User: The site on this Acetobacter protein, which contains a peptidase C51 domain, mixes greasy strand residues with charged side chains and loops. How does a nanobody cover the nonpolar parts without stranding charges away from water?

The target: MYGRSSTPRKGDVLVFRSTRRLPSGHVSVVQQVKSARLVLVEHANWEPGRVTRSAPVEDVSAANDWTRVRVWWSPIRGMGKTIYPTYGFIEP

The starting nanobody, numbered sequentially along its chain: QVQLQESGGGLVQAGGSLRLSCAASGTISSFLQMGWYRQAPGKERELVASIFSRGLTMYADSVKGRFTISRDNAKNTVYLQMNSLKPEDTAVYYCAVTPKSSGASLLNLKYWGQGTQVTVSS

Advisor: That depends on the shape and polarity of each side chain. All the structures and binding changes here are computed, and none is measured. Each mutant is compared with the incumbent, the best design so far, and every swap is in the nanobody.

User: Take lysine in place of Leu32, valine in place of Lys100 and isoleucine in place of Leu107. Leu32 touches target Val13 and Pro92, Lys100 touches Pro92, and Leu107 lies against Glu42, His43, Ala44 and Val51. Is this mutant predicted to bind worse?

Advisor: Yes, far worse, with no dependable pose. A charge against nonpolar Val13 could be costly, but the three swaps can't be separated.

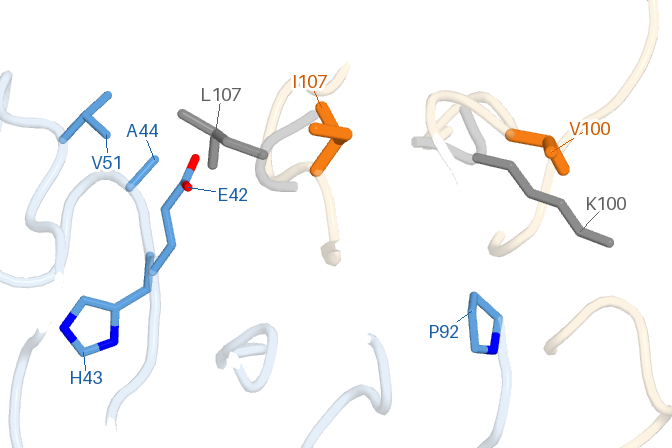
Isoleucine at 107 and valine at 100 with target Glu42, His43, Ala44, Val51 and Pro92; old side chains are gray, new ones orange and target residues blue. The close-ups each come from a single predicted structure, whose polar contacts are dashed; only those that persist from model to model count as bonds in the text.

User: Next is tryptophan in place of Tyr59, which grazes target Tyr87, with serine in place of Lys100, the Pro92 contact. Is that bad news?

Advisor: Yes, predicted binding suffers. Trp59 still only grazes Tyr87, and Ser100 is perhaps too short to reach Pro92. The pose shifts, gaining contact with target His43 but losing Leu32's hold on Val13.

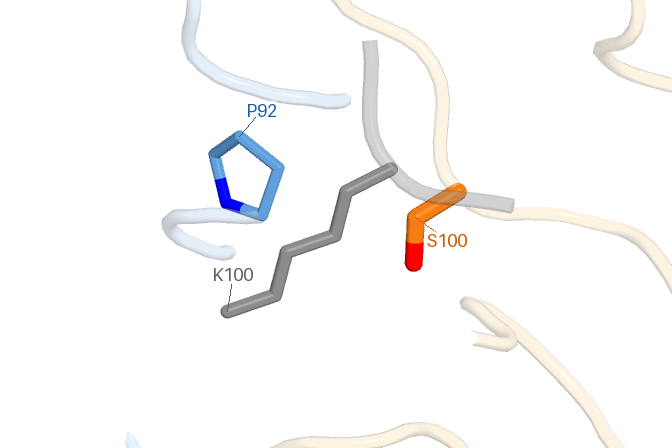
Serine at 100 with target Pro92.

User: Phe52, in CDR2, rests on target Val15, Val27 and Ile90. With asparagine in place of Phe52, is binding tightened or loosened?

Advisor: Greatly loosened in the prediction, and no credible pose remains. This lone swap suggests that the nonpolar patch needs the broad, greasy ring, which a small polar amide cannot imitate.

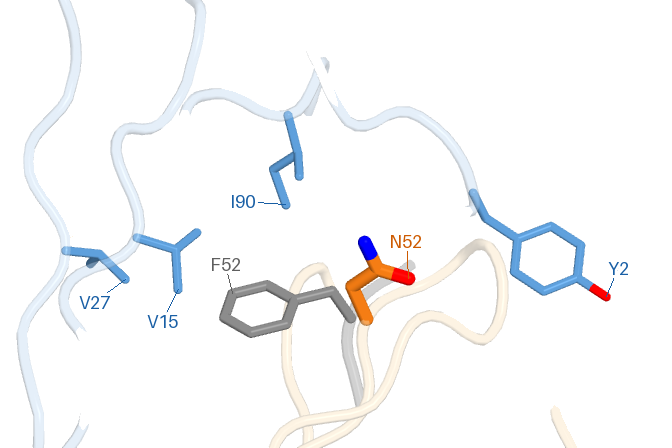
Asparagine at 52 with target Tyr2, Val15, Val27 and Ile90.

User: Consider valine in place of Phe52, on that same patch, plus tyrosine in place of Leu106, which touches target Val29 and Gln31. Does binding improve?

Advisor: No, it is predicted to be much worse, with the pose uncertain. Valine is nonpolar but may cover too little of the patch, and Tyr106 may contribute too.

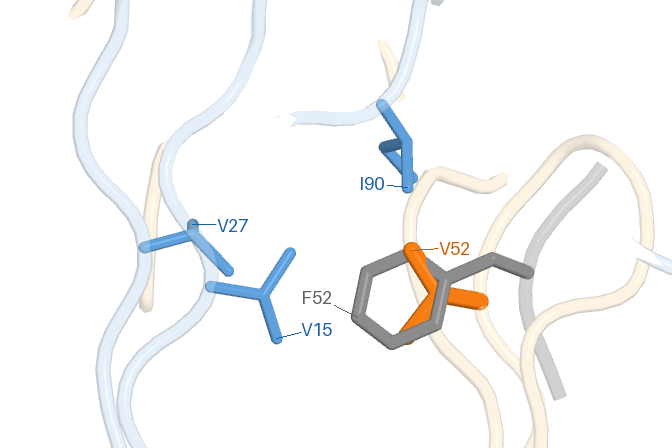
Valine at 52 with target Val15, Val27 and Ile90.

User: Now valine in place of Leu32, beside target Val13 and Pro92, and tyrosine in place of Leu109, which brushes Ala44. Is binding preserved?

Advisor: No, predicted binding falls sharply, and there is no reliable pose. Valine may lack the reach, or tyrosine may crowd the neighbouring loop.

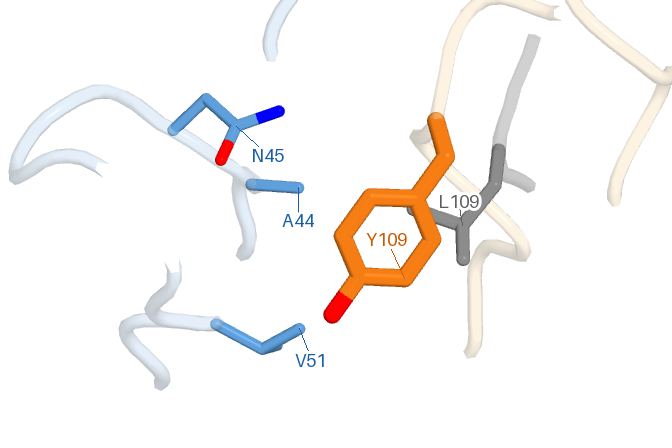
Tyrosine at 109 with target Ala44, Asn45 and Val51.

User: Suppose tyrosine in place of Leu32, tyrosine in place of Phe52 and phenylalanine in place of Leu106. The originals cover the target's Val13, Val15 and Val29 respectively. Worse or better?

Advisor: Far worse, as modelled, without a trustworthy pose. Tyrosine hydroxyls might be stranded against nonpolar surface, though no single swap can be blamed.

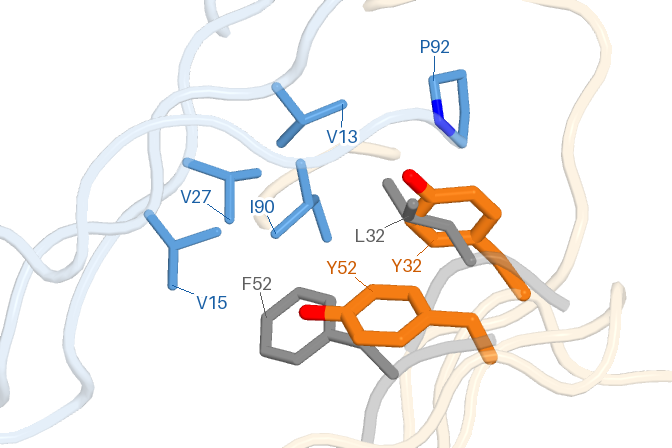
Tyrosines at 52 and 32 with target Val13, Val15, Val27, Ile90 and Pro92.

User: Take asparagine in place of Leu32, aspartate in place of Ser53 and isoleucine in place of Leu56. Leu32 covers target Val13 and Pro92, Ser53 skims Glu91 and Pro92, and Leu56 meets Arg4, Val15, Tyr87 and Ile90. Will this bind worse?

Advisor: Yes, much worse by prediction, with no settled pose. Asparagine offers less greasy surface, and aspartate may repel target Glu91. Either could contribute.

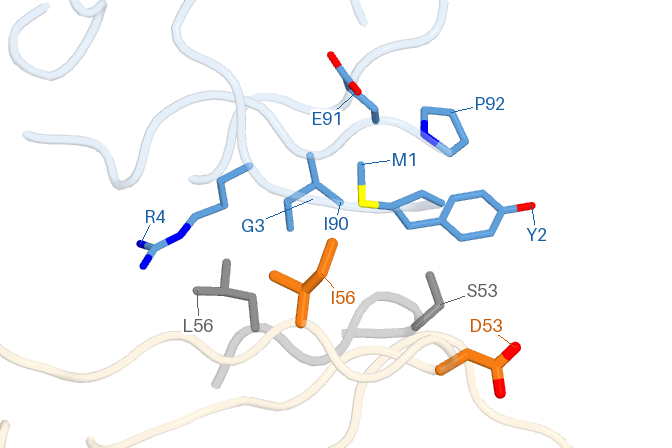
Isoleucine at 56 and aspartate at 53 with target Arg4, Ile90, Glu91 and Pro92.

User: Gly55 hardly touches target Tyr2. Is glutamine in place of Gly55 bad news?

Advisor: Yes, computed binding drops. Gln55 also just brushes Tyr2, so the contacts don't explain it. Possibly this CDR2 turn needs a backbone shape that glycine adopts most easily.

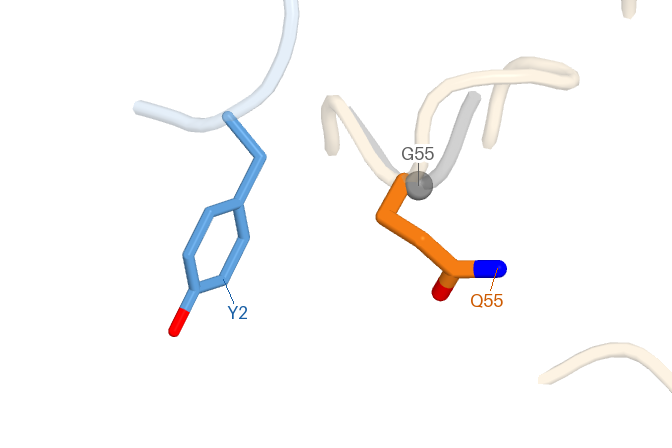
Glutamine at 55 with target Tyr2.

User: Neither Thr98 nor Ala104, in CDR3, keeps any hold on the target. With arginine in place of Thr98 and methionine in place of Ala104, is binding tightened or loosened?

Advisor: Tightened, according to the prediction, so this becomes the incumbent. Arg98 lies against target Val27 and Met104 against Glu42. Long side chains plausibly span gaps that the short ones left, though the pair shares the credit.

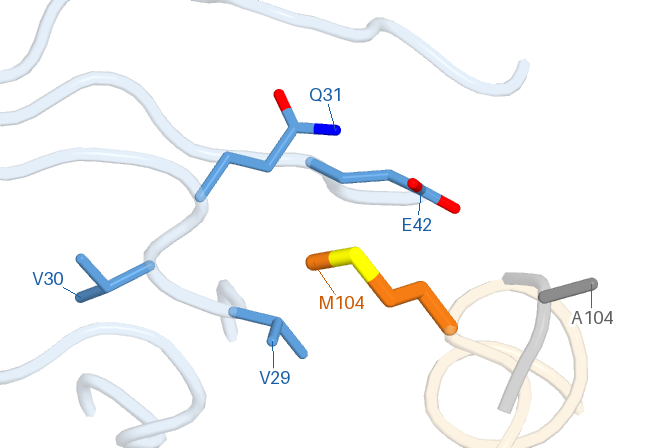
Methionine at 104 with target Val29, Val30, Gln31 and Glu42.

User: Ser101 has no lasting target contact either. Does glycine in place of Ser101 make it bind better?

Advisor: Yes, predicted binding rises, and the swap is kept. Gly101 barely reaches target Pro92, but other contacts rearrange. Leu106 gains Pro92, Leu32 trades Val13 for Ile90, Arg54 gains Gly3, and Phe52 leaves Val27. Glycine's flexibility may let CDR3 settle differently.

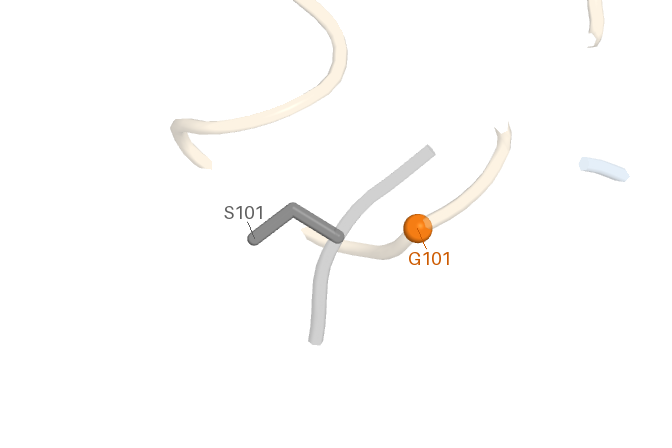
Glycine at 101, with no target residue near enough to be drawn.

User: Next come lysine in place of Arg54, phenylalanine in place of Met58 and serine in place of Met104. Arg54 touches target Gly3 and forms a salt bridge with Glu91, Met58 touches Tyr87, and Met104 touches Glu42. Is binding preserved?

Advisor: No, it is heavily reduced in the model, with no convincing pose. Lysine keeps the charge but lacks arginine's forked tip, and a rigid ring may crowd Tyr87. The cause stays open.

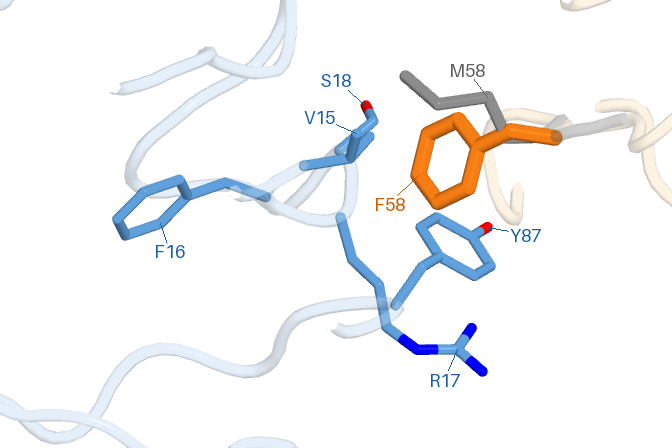
Phenylalanine at 58 with target Val15, Phe16, Arg17, Ser18 and Tyr87.

User: What about isoleucine in place of Gly55, just beside target Tyr2, with tyrosine in place of Leu106, on Val29 and Pro92? Worse or better?

Advisor: Worse, as predicted. Ile55 now presses on Tyr2 and Phe52 regains Val27, but Tyr106 keeps only Val29, and Arg54's salt bridge to Glu91 breaks. A side chain at 55 may again disturb the turn, though Tyr106 complicates that reading.

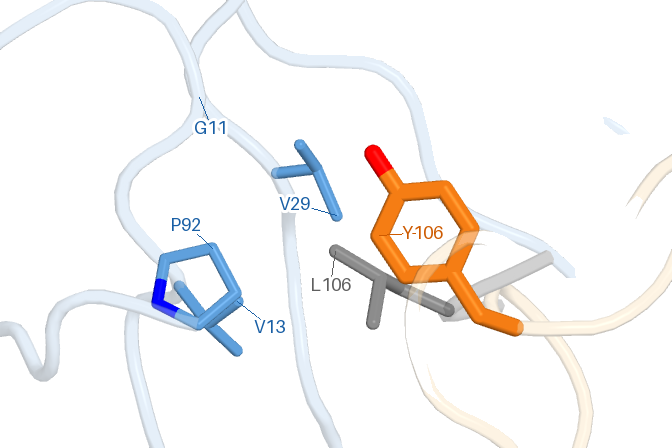
Tyrosine at 106 with target Gly11, Val13, Val29 and Pro92.

User: Take arginine in place of Leu106 and glutamate in place of Leu107. Together those leucines cover target Val29, Pro92, Glu42 and Val51. Will this mutant bind worse?

Advisor: Yes, the predicted loss is large, and no pose is dependable. Burying charges against valines is probably expensive, and Glu107 could also repel target Glu42.

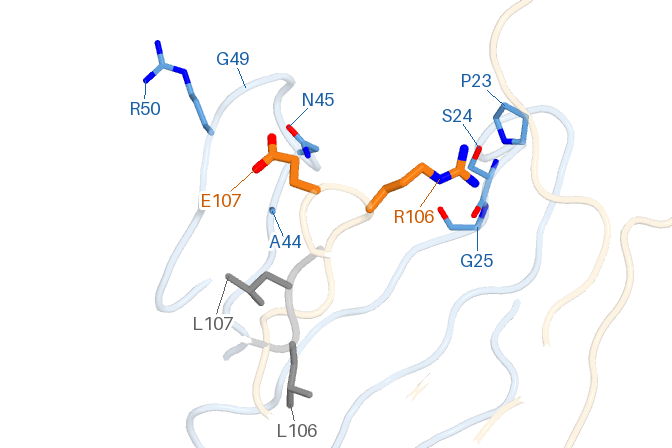
Arginine at 106 and glutamate at 107 with target Pro23, Ser24, Ala44, Asn45 and Arg50.

User: Now leucine in place of Phe52, histidine in place of Arg98 and arginine in place of Leu107. Phe52 covers target Val15 and Ile90, Arg98 covers Val27, and Leu107 covers Val29, Glu42 and Val51. Bad news?

Advisor: Yes, predicted binding suffers badly, leaving the pose unresolved. Arginine could in principle pair with Glu42, but it probably suits the flanking valines poorly. The other swaps may also sacrifice packing.

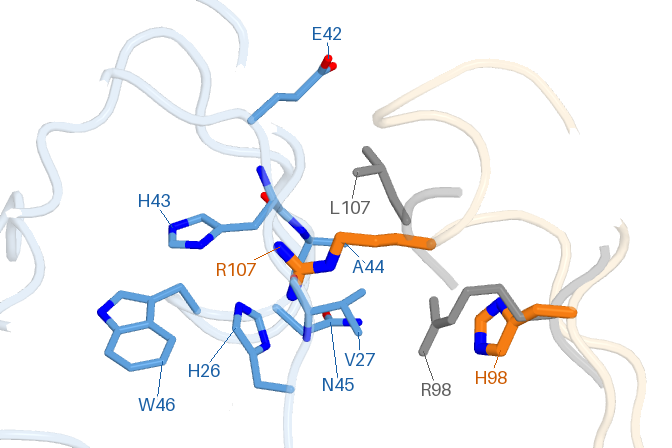
Arginine at 107 and histidine at 98 with target His26, Val27, Glu42, His43 and Ala44.

User: Gly103 skims target Val29 and Glu42, and Asn108 hydrogen-bonds to target Asn45. With asparagine in place of Gly103 and lysine in place of Asn108, is binding tightened or loosened?

Advisor: Loosened, going by the model. Asn103 still only skims its neighbours, while Lys108 rests on target Ala44 without the hydrogen bond. Losing that bond may matter, as may Met104 leaving Glu42.

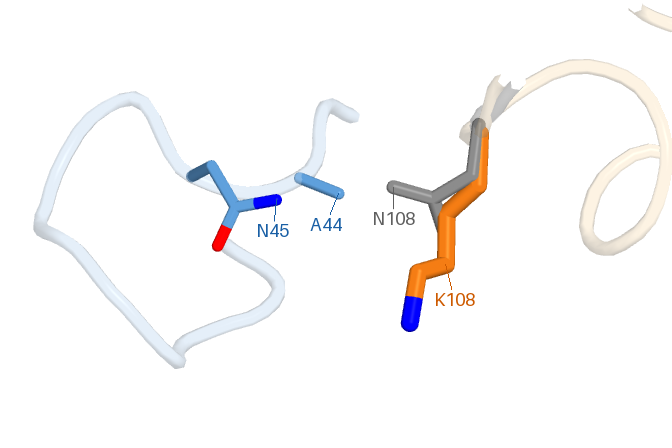
Lysine at 108 with target Ala44 and Asn45.

User: Consider tyrosine in place of Arg54, tyrosine in place of Met104 and asparagine in place of Leu107. Arg54 pairs with target Glu91, Met104 touches Glu42, and Leu107 spans Val29, Glu42 and Val51. Does binding improve?

Advisor: No, it is computed to be far worse, in a different pose. Tyr54 lies along target Ser24 through Val27, Tyr104 meets Tyr2, and Asn107 holds nothing. Removing both a salt bridge and a greasy anchor may undo the original orientation.

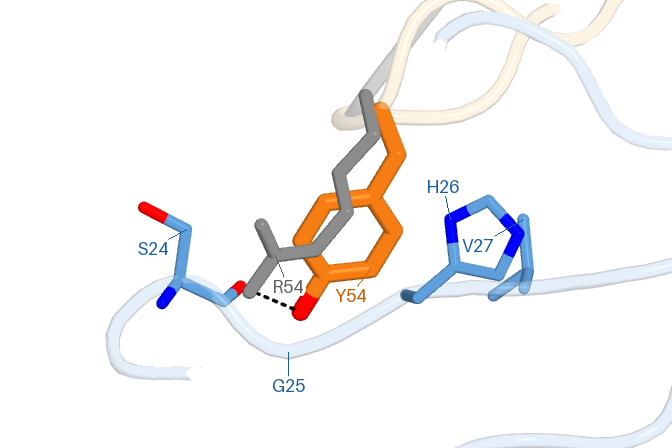
Tyrosine at 54 with target Ser24, Gly25, His26 and Val27.

User: Take phenylalanine in place of Leu32, isoleucine in place of Met58 and alanine in place of Met104. Leu32 touches target Ile90 and Pro92, Met58 touches Tyr87, and Met104 touches Glu42. Is binding preserved?

Advisor: Preserved and improved in the prediction, making this the incumbent. Phe32 reaches Val13 as well as Ile90 and Pro92, Ile58 keeps Tyr87, and Ala104 merely grazes Glu42. A wider nonpolar ring spanning that patch is a plausible reason, though it isn't isolated. Met104 appears dispensable here.

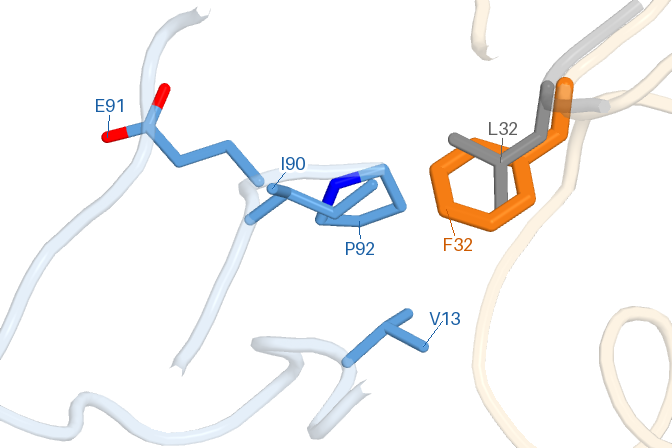
Phenylalanine at 32 with target Val13, Ile90, Glu91 and Pro92.

User: Suppose tyrosine in place of Leu56, glutamine in place of Leu107 and serine in place of Asn108. Leu56 meets target Tyr2 and Arg4, Leu107 meets Val29, Glu42, His43 and Val51, and Asn108 brushes Ala44 and Asn45. Worse or better?

Advisor: Much worse, by prediction. Tyr56 touches Arg4 and Ile90, but Gln107 and Ser108 have no stable contact, and Leu106 loses Pro92. That suggests a weakened CDR3 grip once the leucine is gone.

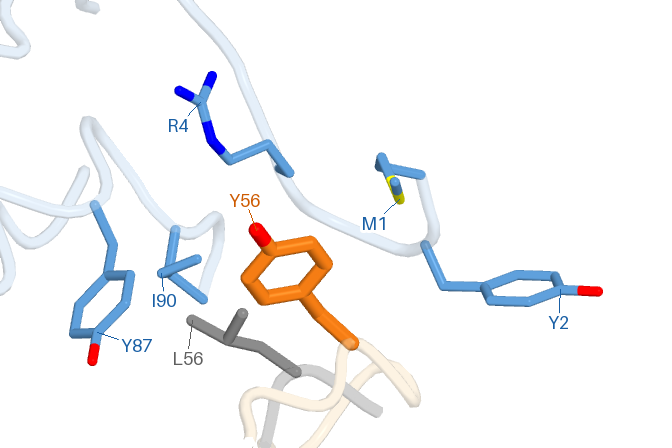
Tyrosine at 56 with target Met1, Tyr2, Arg4, Tyr87 and Ile90.

User: Try isoleucine in place of Phe52, on target Val15 and Ile90, and arginine in place of Ile58, on Tyr87. Will this bind worse?

Advisor: Yes, far worse as computed, with no reliable pose. Isoleucine may not replace the flat ring, and arginine brings a charge beside a largely nonpolar patch.

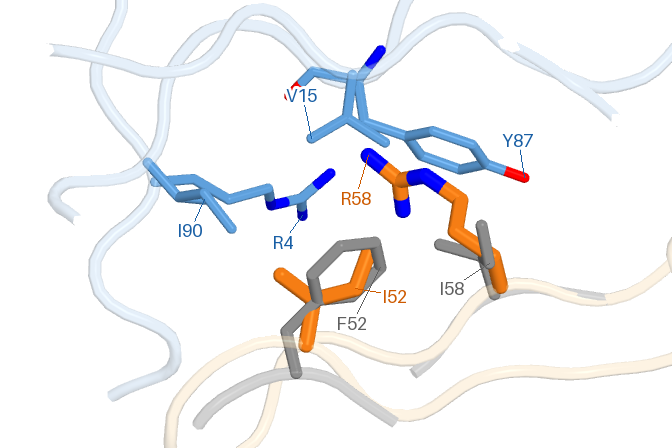
Arginine at 58 and isoleucine at 52 with target Arg4, Val15, Tyr87 and Ile90.

User: Which design comes out best?

Advisor: The incumbent, which carries Phe32, Ile58, Arg98 and Gly101, with position 104 back to alanine. It is predicted to bind far better than the start, and its modelled interface is well defined.

Its sequence: QVQLQESGGGLVQAGGSLRLSCAASGTISSFFQMGWYRQAPGKERELVASIFSRGLTIYADSVKGRFTISRDNAKNTVYLQMNSLKPEDTAVYYCAVRPKGSGASLLNLKYWGQGTQVTVSS

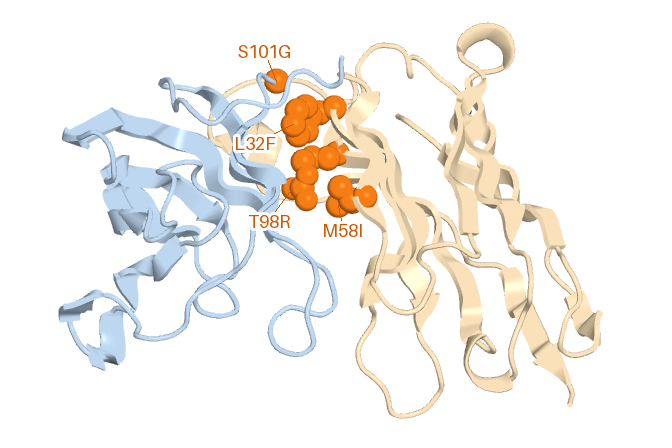
The whole final complex, with the target pale blue, the binder pale orange and side chains that differ from the start as orange spheres.

User: So what does this target want from a binder?

Advisor: The predictions favor well-fitted nonpolar side chains over its strands: Phe52 on target Val15 and Ile90, Phe32 across Val13, Ile90 and Pro92, and Leu106 and Leu107 around Val29. Leu56 covers target Tyr2 and Arg4, Ile58 meets Tyr87, and long Arg98 reaches Val27.

Around these, binder Arg54 pairs with target Glu91 and binder Asp61 with target Arg17. The framework, including Tyr37, Arg45 and Leu47, holds the target's loop at Pro23 and Ser24, partly through backbone hydrogen bonds.

Single swaps support phenylalanine at 52 and glycine at 55 and 101, while the other preferences rest on combined swaps or on contacts alone. The predictions argue against replacing Phe52, adding a side chain at 55, or putting polar or charged residues at 32, 106 and 107.